# A nanobody against an ABM domain protein from Ceratobasidium

A glutamate near the end of a helix is the landmark of this site, flanked by a leucine, an isoleucine and a proline-rich loop. The target is an ABM domain-containing protein from Ceratobasidium sp. AG-Ba, and the binder is a nanobody. All structures and outcomes here are computed, not measured.

Target: MDTNLENLKGKIILHGHITAKEGQAERLQGLAKDIHDYALAGNEPGCLAHKLCRNGNDFLVFEEFASVEAVKAHRESPPFQAFLSEIEGGALSTGPPQMAFYEEV

Starting nanobody: DVQLQASGGGSVQAGGSLRLSCVASQNIFPNAFFGWYRQVPGSQRERVALITDSFQFFAGSVEGRFTISRDNAKNSIYLQMNNLKPEDSAVYYCRAIINDNYWGQGTQVTVSS

Modelled complex:
């Protein structure tokens, strides 16, 4: 992940998934939606697409960024930091988000 | 139960480098956050860097100067701190998050002008 992100040129495609603990899916959805809404409200011009999806306790995000710098800006956003703090608390999800990065071909 | 041992702190002049190490008593990847946090007396702990098997995060104040890495064979996480500034002086703590939170003892980093 870390070395692969820096090697990608141009538009960055990523997906991530995370599983909420039992009874926590609505809370996780709310936090994830805050990230989604912030990014698409014009706060992150480098965020070209952001799809937040749910099946039960499982969440998928599909994201498109103009550059590596846009990915870094997304991760520094206030709602992303709030999400990280909740995940770090240990009560929200079964583990950290699992992410993969690609170039569009 | 996971025990963490942090080390590598010390005193350096501004512009210098230090490498912090955190050794876990058992292998906890891939299902854990590992992170470094720092605290100045009178302040709350600040998240400095996180690493998982697929994700890294850095606080904006250290972006480009600090890197985080892991050695799964040694159950170790490292924080390489370059171009240190007096503002980086703090006690640094490593943390592992799985189902519960585990903290190492702090290691002091002092950066002089």
């Amino acid at each position: 992940m870390d070395t692969n992100l820096e090697n990608l040129k141009g538009k960055i495609i990523l997906h991530g998934h995370i599983t909420a603990k039992e009874g926590q899916a609505e809370r996780l959805q709310g936090l994830a939606k805050d990230i989604h809404d912030y990014a698409l409200a014009g706060n992150e011009p480098g965020c070209l697409a952001h799809k937040l999806c749910r099946n039960g306790n499982d969440f998928l995000v599909f994201e498109e960024f103009a550059s590596v710098e846009a990915v870094k800006a997304h991760r520094e956003s206030p709602p992303f930091q709030a999400f990280l703090s909740e995940i770090e608390g240990g009560a929200l999800s079964t583990g950290p988000p699992q992410m993969a990065f690609y170039e569009e071909v | 139960d996971v025990q963490l041992q942090a080390s590598g702190g010390g005193s350096v002049q501004a512009g210098g480098s230090l490498r912090l190490s955190c050794v876990a008593s058992q292998n906890i990847f891939p299902n854990a956050f590992f992170g470094w946090y720092r605290q100045v007396p009178g302040s709350q702990r600040e998240r400095v860097a996180l690493i998982t098997d697929s994700f890294q995060f850095f606080a904006g104040s250290v972006e480009g100067r600090f890197t985080i890495s892991r050695d799964n064979a040694k159950n170790s996480i490292y924080l390489q701190m370059n171009n240190l500034k007096p503002e980086d002086s703090a006690v640094y703590y490593c943390r592992a998050i799985i189902n519960d939170n585990y903290w190492g003892q702090g290691t002091q980093v002092t950066v002089s002008s």

Numbering runs sequentially along each chain, without an antibody scheme. The glutamate is target E88, initially met by binder Y37, R47, L50, R95 and I97. Each mutant is made from, and compared with, the best design so far, called the template.

## L50Q/F58G

Within the binder, L50Q/F58G sharply decreases predicted affinity. In the template, CDR2 residue L50 packs against target L84 and E88, while F58 only grazes target E76. The mutant yields no reliable complex. A polar amide may suit the leucine surface poorly, or glycine may loosen CDR2; the pair cannot separate these explanations.

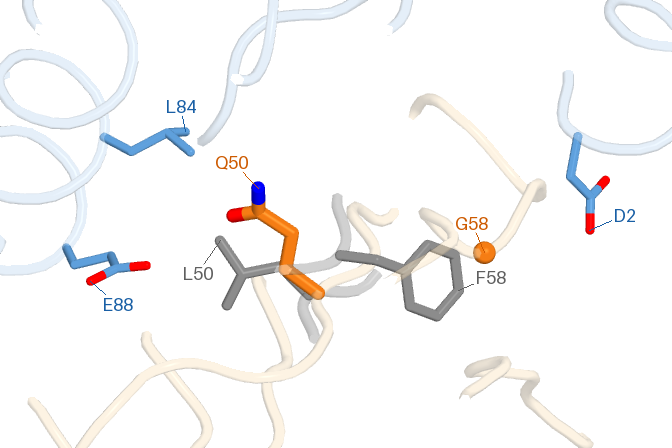
L50Q/F58G laid onto the template's pose near target D2, L84 and E88, with old side chains gray, new ones orange and target residues blue. Only one of the repeated predictions is pictured each time, with dashes for its possible hydrogen bonds; the text counts only contacts that most of the models share.

## F33L

The predicted affinity of the F33L mutant comes out ahead of the template's. In CDR1, the phenylalanine rests on target L84, I87, P96 and P97, whereas leucine only brushes I87 and P96. Binder R47 gains a hydrogen bond to target Q81, so the smaller side chain may let the surfaces settle differently. F33L is carried forward.

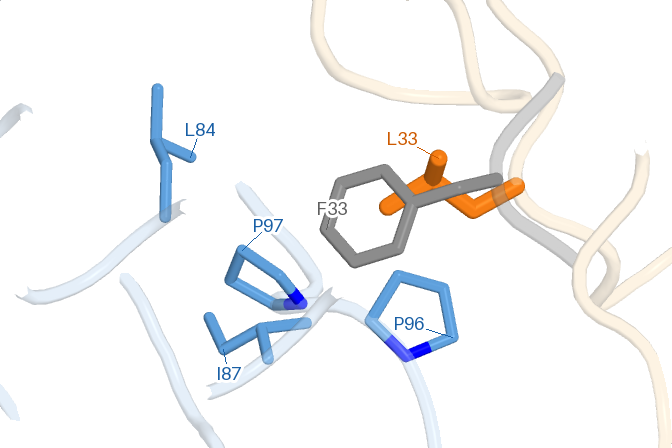
F33L with target L84, I87, P96 and P97.

## L50F/F58M

Following L50F/F58M, modelled binding is reduced. The mutations replace the leucine lying against target L84 and the phenylalanine at the fringe of target E76, and no dependable pose emerges. Both new residues are hydrophobic, which suggests that shape matters, though either could be responsible.

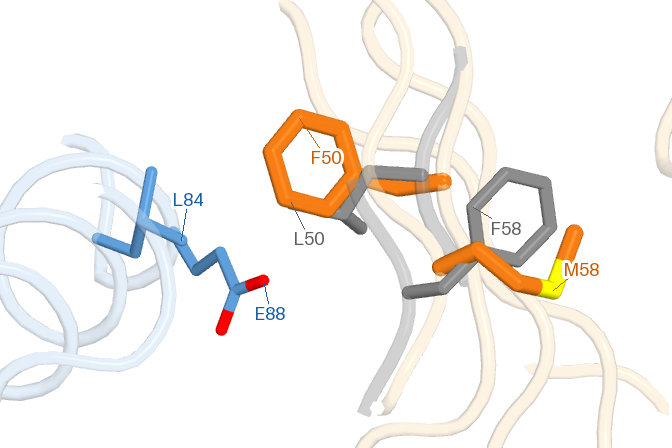
L50F/F58M with target L84 and E88.

## F57Y/I97L

Given F57Y/I97L, the binder is predicted to bind better. In CDR2, F57 packs against target R75, Q81 and L84. Tyrosine keeps R75 and L84, reaches E76 and hydrogen-bonds to both E76 and Q81, fitting chemistry for a partly polar helix face. In CDR3, L97 retains the contact with target E88 and adds G90. Either mutation may contribute, and both join the template.

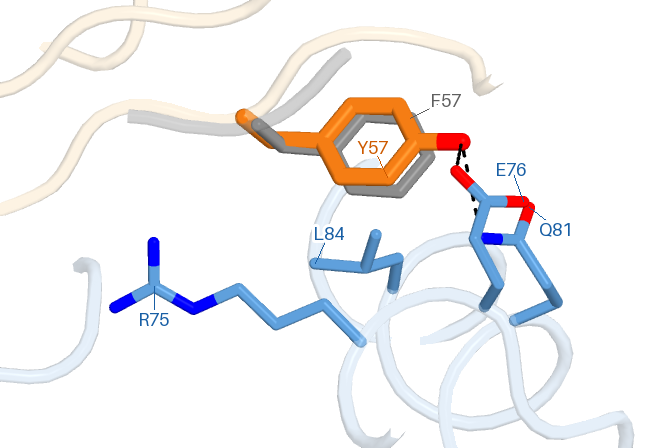
F57Y with target R75, E76, Q81 and L84.

## Y57R

Y57R greatly decreases the binder's predicted affinity. The tyrosine's packing and its hydrogen bonds to target E76 and Q81 give way to a complex that cannot be placed with confidence. Arginine could in principle pair with E76, but it lacks the ring and may be repelled by target R75.

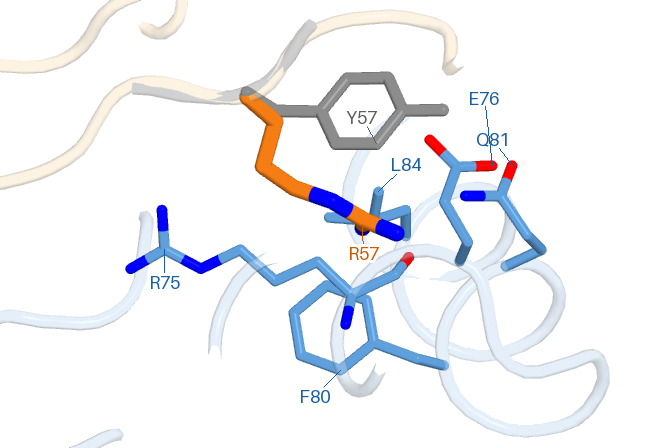
Y57R laid onto the template's pose near target R75, E76, F80, Q81 and L84.

## S54Y

In predicted affinity, the S54Y mutant falls behind the template. This CDR2 serine hydrogen-bonds to the backbone of target P97 and M99. Tyrosine still packs against Q98 and M99 but makes neither bond. Binder F55 also leaves target R75, F80 and L84 while picking up P97, suggesting that the added bulk displaces the loop.

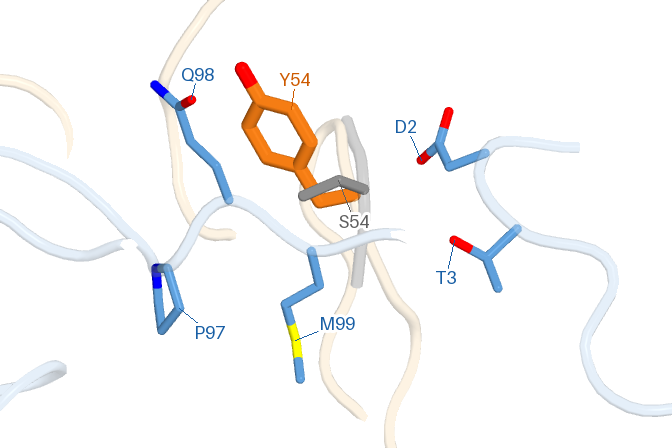
S54Y with target D2, T3, P97, Q98 and M99.

## D53S

With D53S, computed binding is much reduced. The CDR2 aspartate hydrogen-bonds to target Q98, which serine scarcely reaches, and binder Y57 stops packing against target E76. That more distant change hints that the aspartate helps position CDR2.

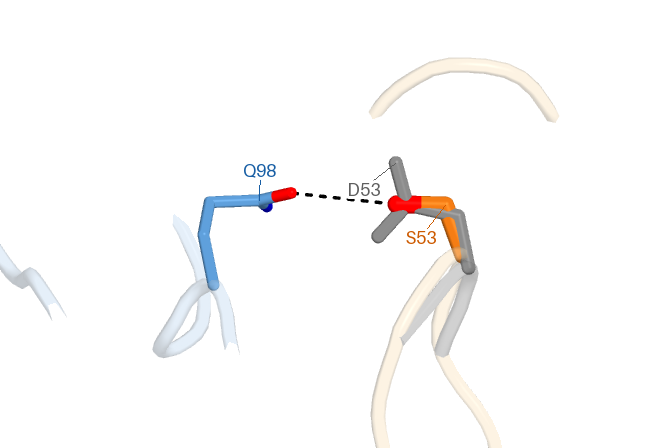
D53S with target Q98.

## S54R/F58H

If the binder receives S54R/F58H, it is expected to bind far worse. Arginine lies against target M1 and M99 without the serine's backbone bonds, and binder R95 loses its salt bridge to target E88. Histidine skims target E76 just as phenylalanine does. Excess bulk at binder position 54 would fit the S54Y result, but histidine may share the blame.

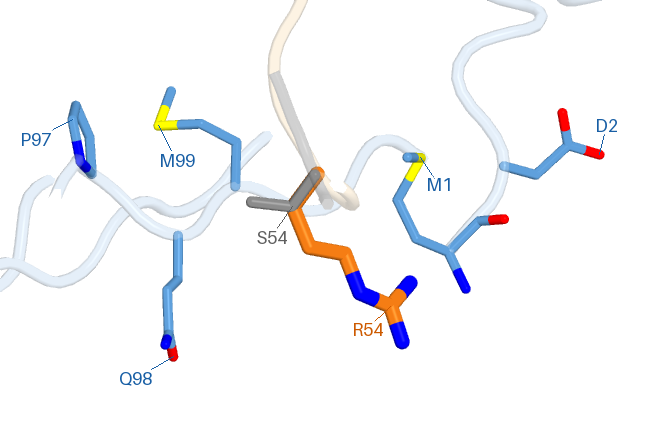
S54R with target M1, D2, P97, Q98 and M99.

## L50N

The L50N mutation causes a large drop in predicted affinity. Leucine covers target L84, whereas with asparagine no credible pose is found. Because this mutation stands alone, it shows that position 50 matters in its own right, probably as a well-fitted nonpolar contact.

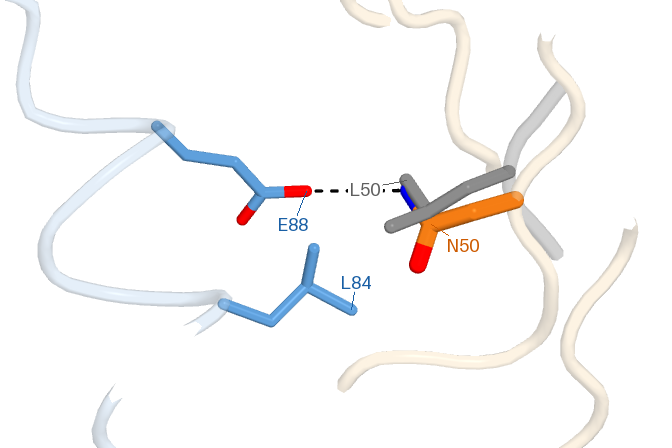
L50N with target L84 and E88.

## D53Y

Set against the template, the D53Y mutant comes out far behind in computed affinity. Tyrosine trades the hydrogen bond to target Q98 for packing on target M1, and binder Y57 again loses its packing on target E76. Small and large neutral replacements both do badly, pointing to a role for the carboxylate.

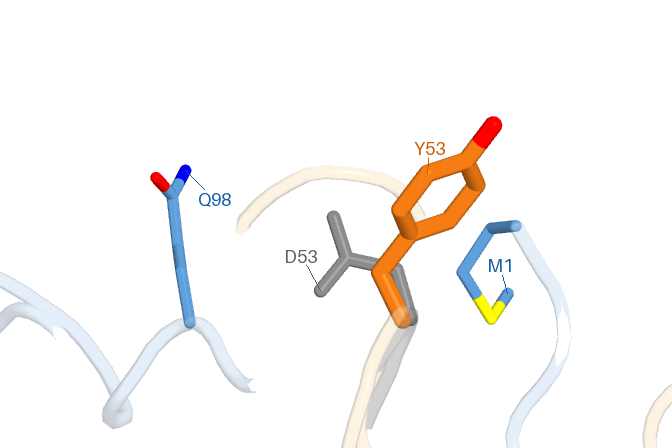
D53Y with target M1 and Q98.

## N101I

Following N101I, predicted binding is enhanced. The CDR3 asparagine hydrogen-bonds to the backbone of target E88, while isoleucine only lightly touches E88 and G89. Binder L33 gains packing on E88, but binder R95 loses its salt bridge there. These contacts do not readily explain the gain. N101I is kept.

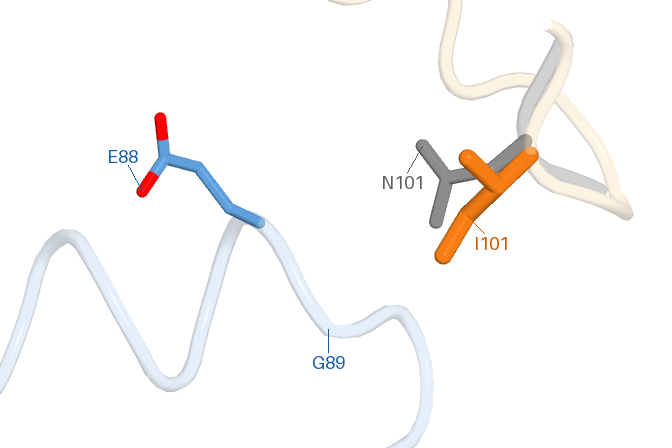
N101I with target E88 and G89.

## L33E

A binder carrying L33E is expected to bind far worse. The template's leucine now packs against target E88, and the mutant has no trustworthy pose. Glutamate would put one negative charge beside another, near a hydrophobic patch, which plausibly explains the loss.

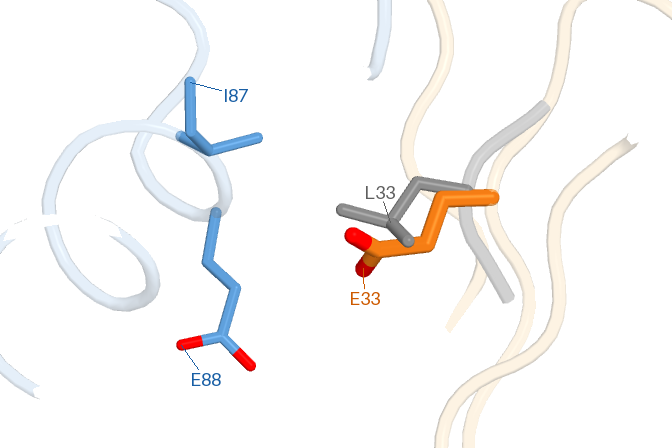
L33E laid onto the template's pose near target I87 and E88.

## Y57H

Within the binder, Y57H decreases predicted affinity. Histidine preserves the packing on target R75 and L84 and the hydrogen bond to Q81, but loses E76. Binder E63 also comes close to the like charge of target E76. The shorter ring seems to do only part of the tyrosine's job.

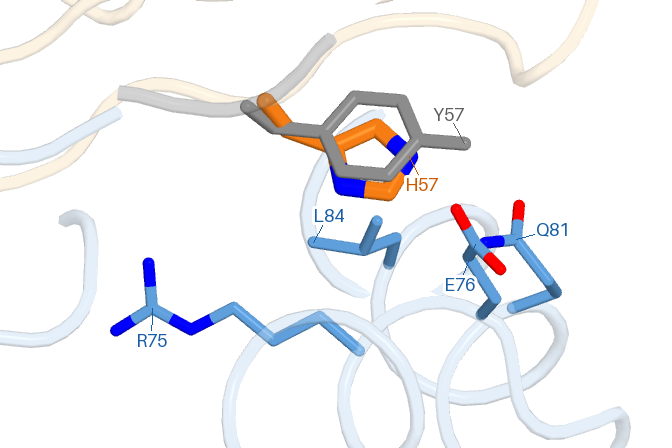
Y57H with target R75, E76, Q81 and L84.

## I28F/T52A

The modelled affinity of the I28F/T52A mutant exceeds the template's. Neither residue at CDR1 position 28 makes steady target contact. In CDR2, alanine sits on target P96 as threonine does, while binder L33 gains P96 and binder F55 gains P97.

Binder S54 exchanges its earlier bonds and its packing on target M99 for a backbone-to-backbone hydrogen bond with M99. Trimming position 52 may permit this rearrangement, though an indirect effect of F28 is possible. Both mutations are carried forward.

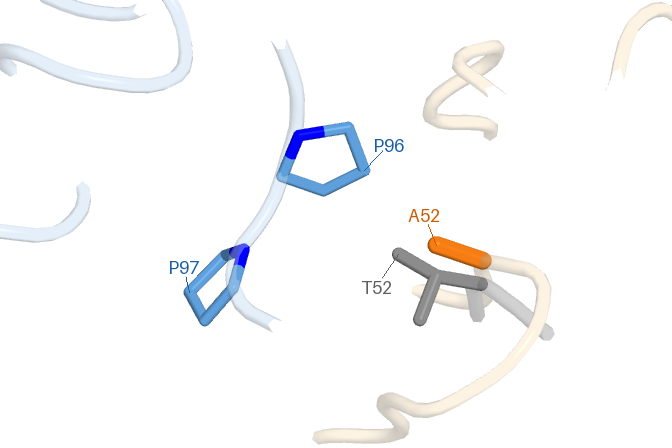
T52A with target P96 and P97.

## F58Y

After F58Y, predicted binding is essentially unaltered. Both rings make only glancing contact with target E76, so the added hydroxyl apparently finds no useful partner. The template keeps phenylalanine.

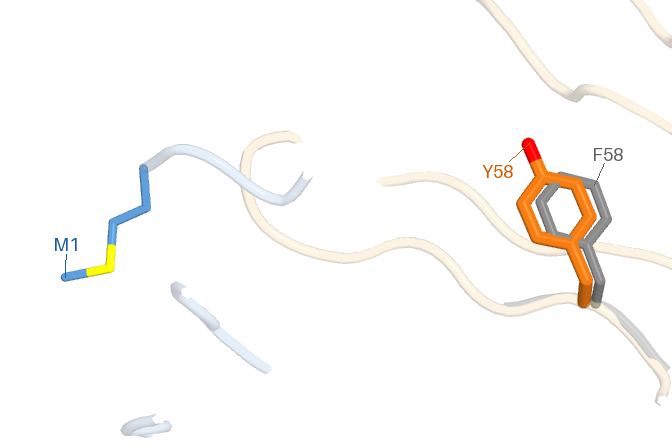
F58Y with target M1.

## F58Y/I98E

Given F58Y/I98E, the binder is predicted to bind about as well as before. Tyrosine again just skirts target E76, and CDR3 position 98 has no steady contact as isoleucine or glutamate. The new charge appears tolerated because it stays outside the interface. Neither mutation is adopted.

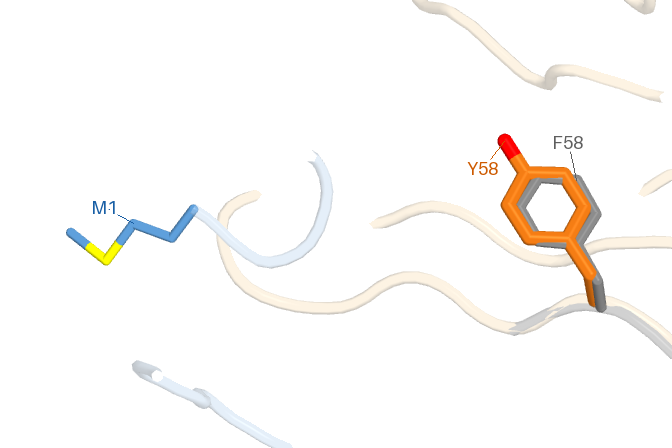
F58Y with target M1.

## D53E/Q56L

D53E/Q56L leaves predicted affinity about the same. In this template, binder D53 no longer contacts the target steadily, and neither does E53. Retaining an acid may preserve the shape of CDR2, although the partner mutation clouds that inference. Leucine keeps the backbone hydrogen bond from binder position 56 to target R75, and adds packing and a backbone bond to target D2 without net benefit. The template stands.

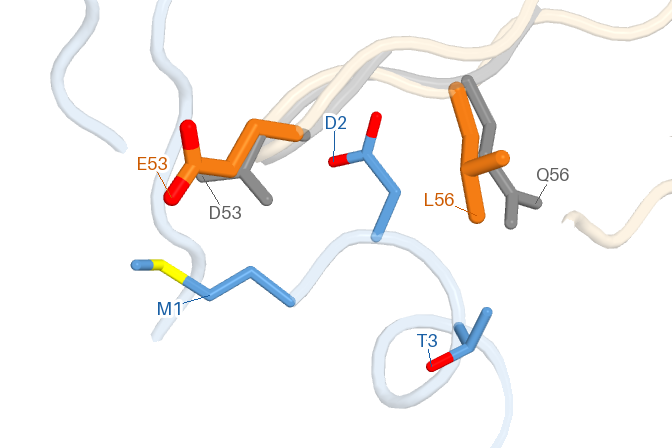
D53E/Q56L with target M1, D2 and T3.

## The best design

The best design carries I28F/F33L/T52A/F57Y/I97L/N101I. It has a confidently modelled interface and is predicted to bind far better than the starting nanobody.

Final sequence: DVQLQASGGGSVQAGGSLRLSCVASQNFFPNALFGWYRQVPGSQRERVALIADSFQYFAGSVEGRFTISRDNAKNSIYLQMNNLKPEDSAVYYCRALINDIYWGQGTQVTVSS

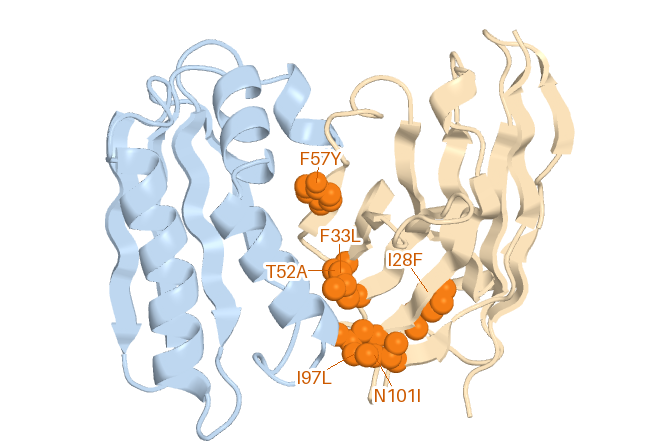
The whole final complex, with the target pale blue, the binder pale orange and side chains that differ from the start as orange spheres.

## What the target wants

The predictions favor surrounding target E88. Binder Y37 supplies a hydrogen bond, R47 a salt bridge, R95 a bond to its backbone and L97 nonpolar packing. R47 also bonds to target Q81 and S85. The two arginines and Y37 are never mutated, so their importance is inferred from contacts. At nearby binder position 101, isoleucine is preferred to asparagine.

Across target R75, E76, Q81 and L84, the models favor tyrosine at binder position 57, combining ring packing with hydrogen bonds, over histidine or arginine. Around target P96 to M99, they favor compact binder residues: leucine at 33, serine at 54 and possibly alanine at 52, with F55 bridging to target L84.

Binder L50 and an acid at 53 are worth retaining, even though neither features among the final contacts. The predictions argue against glutamate at 33, a polar amide at 50, neutral replacements at 53 and bulk at 54. Tyrosine at 58 and glutamate at 98 appear tolerated but bring no predicted gain.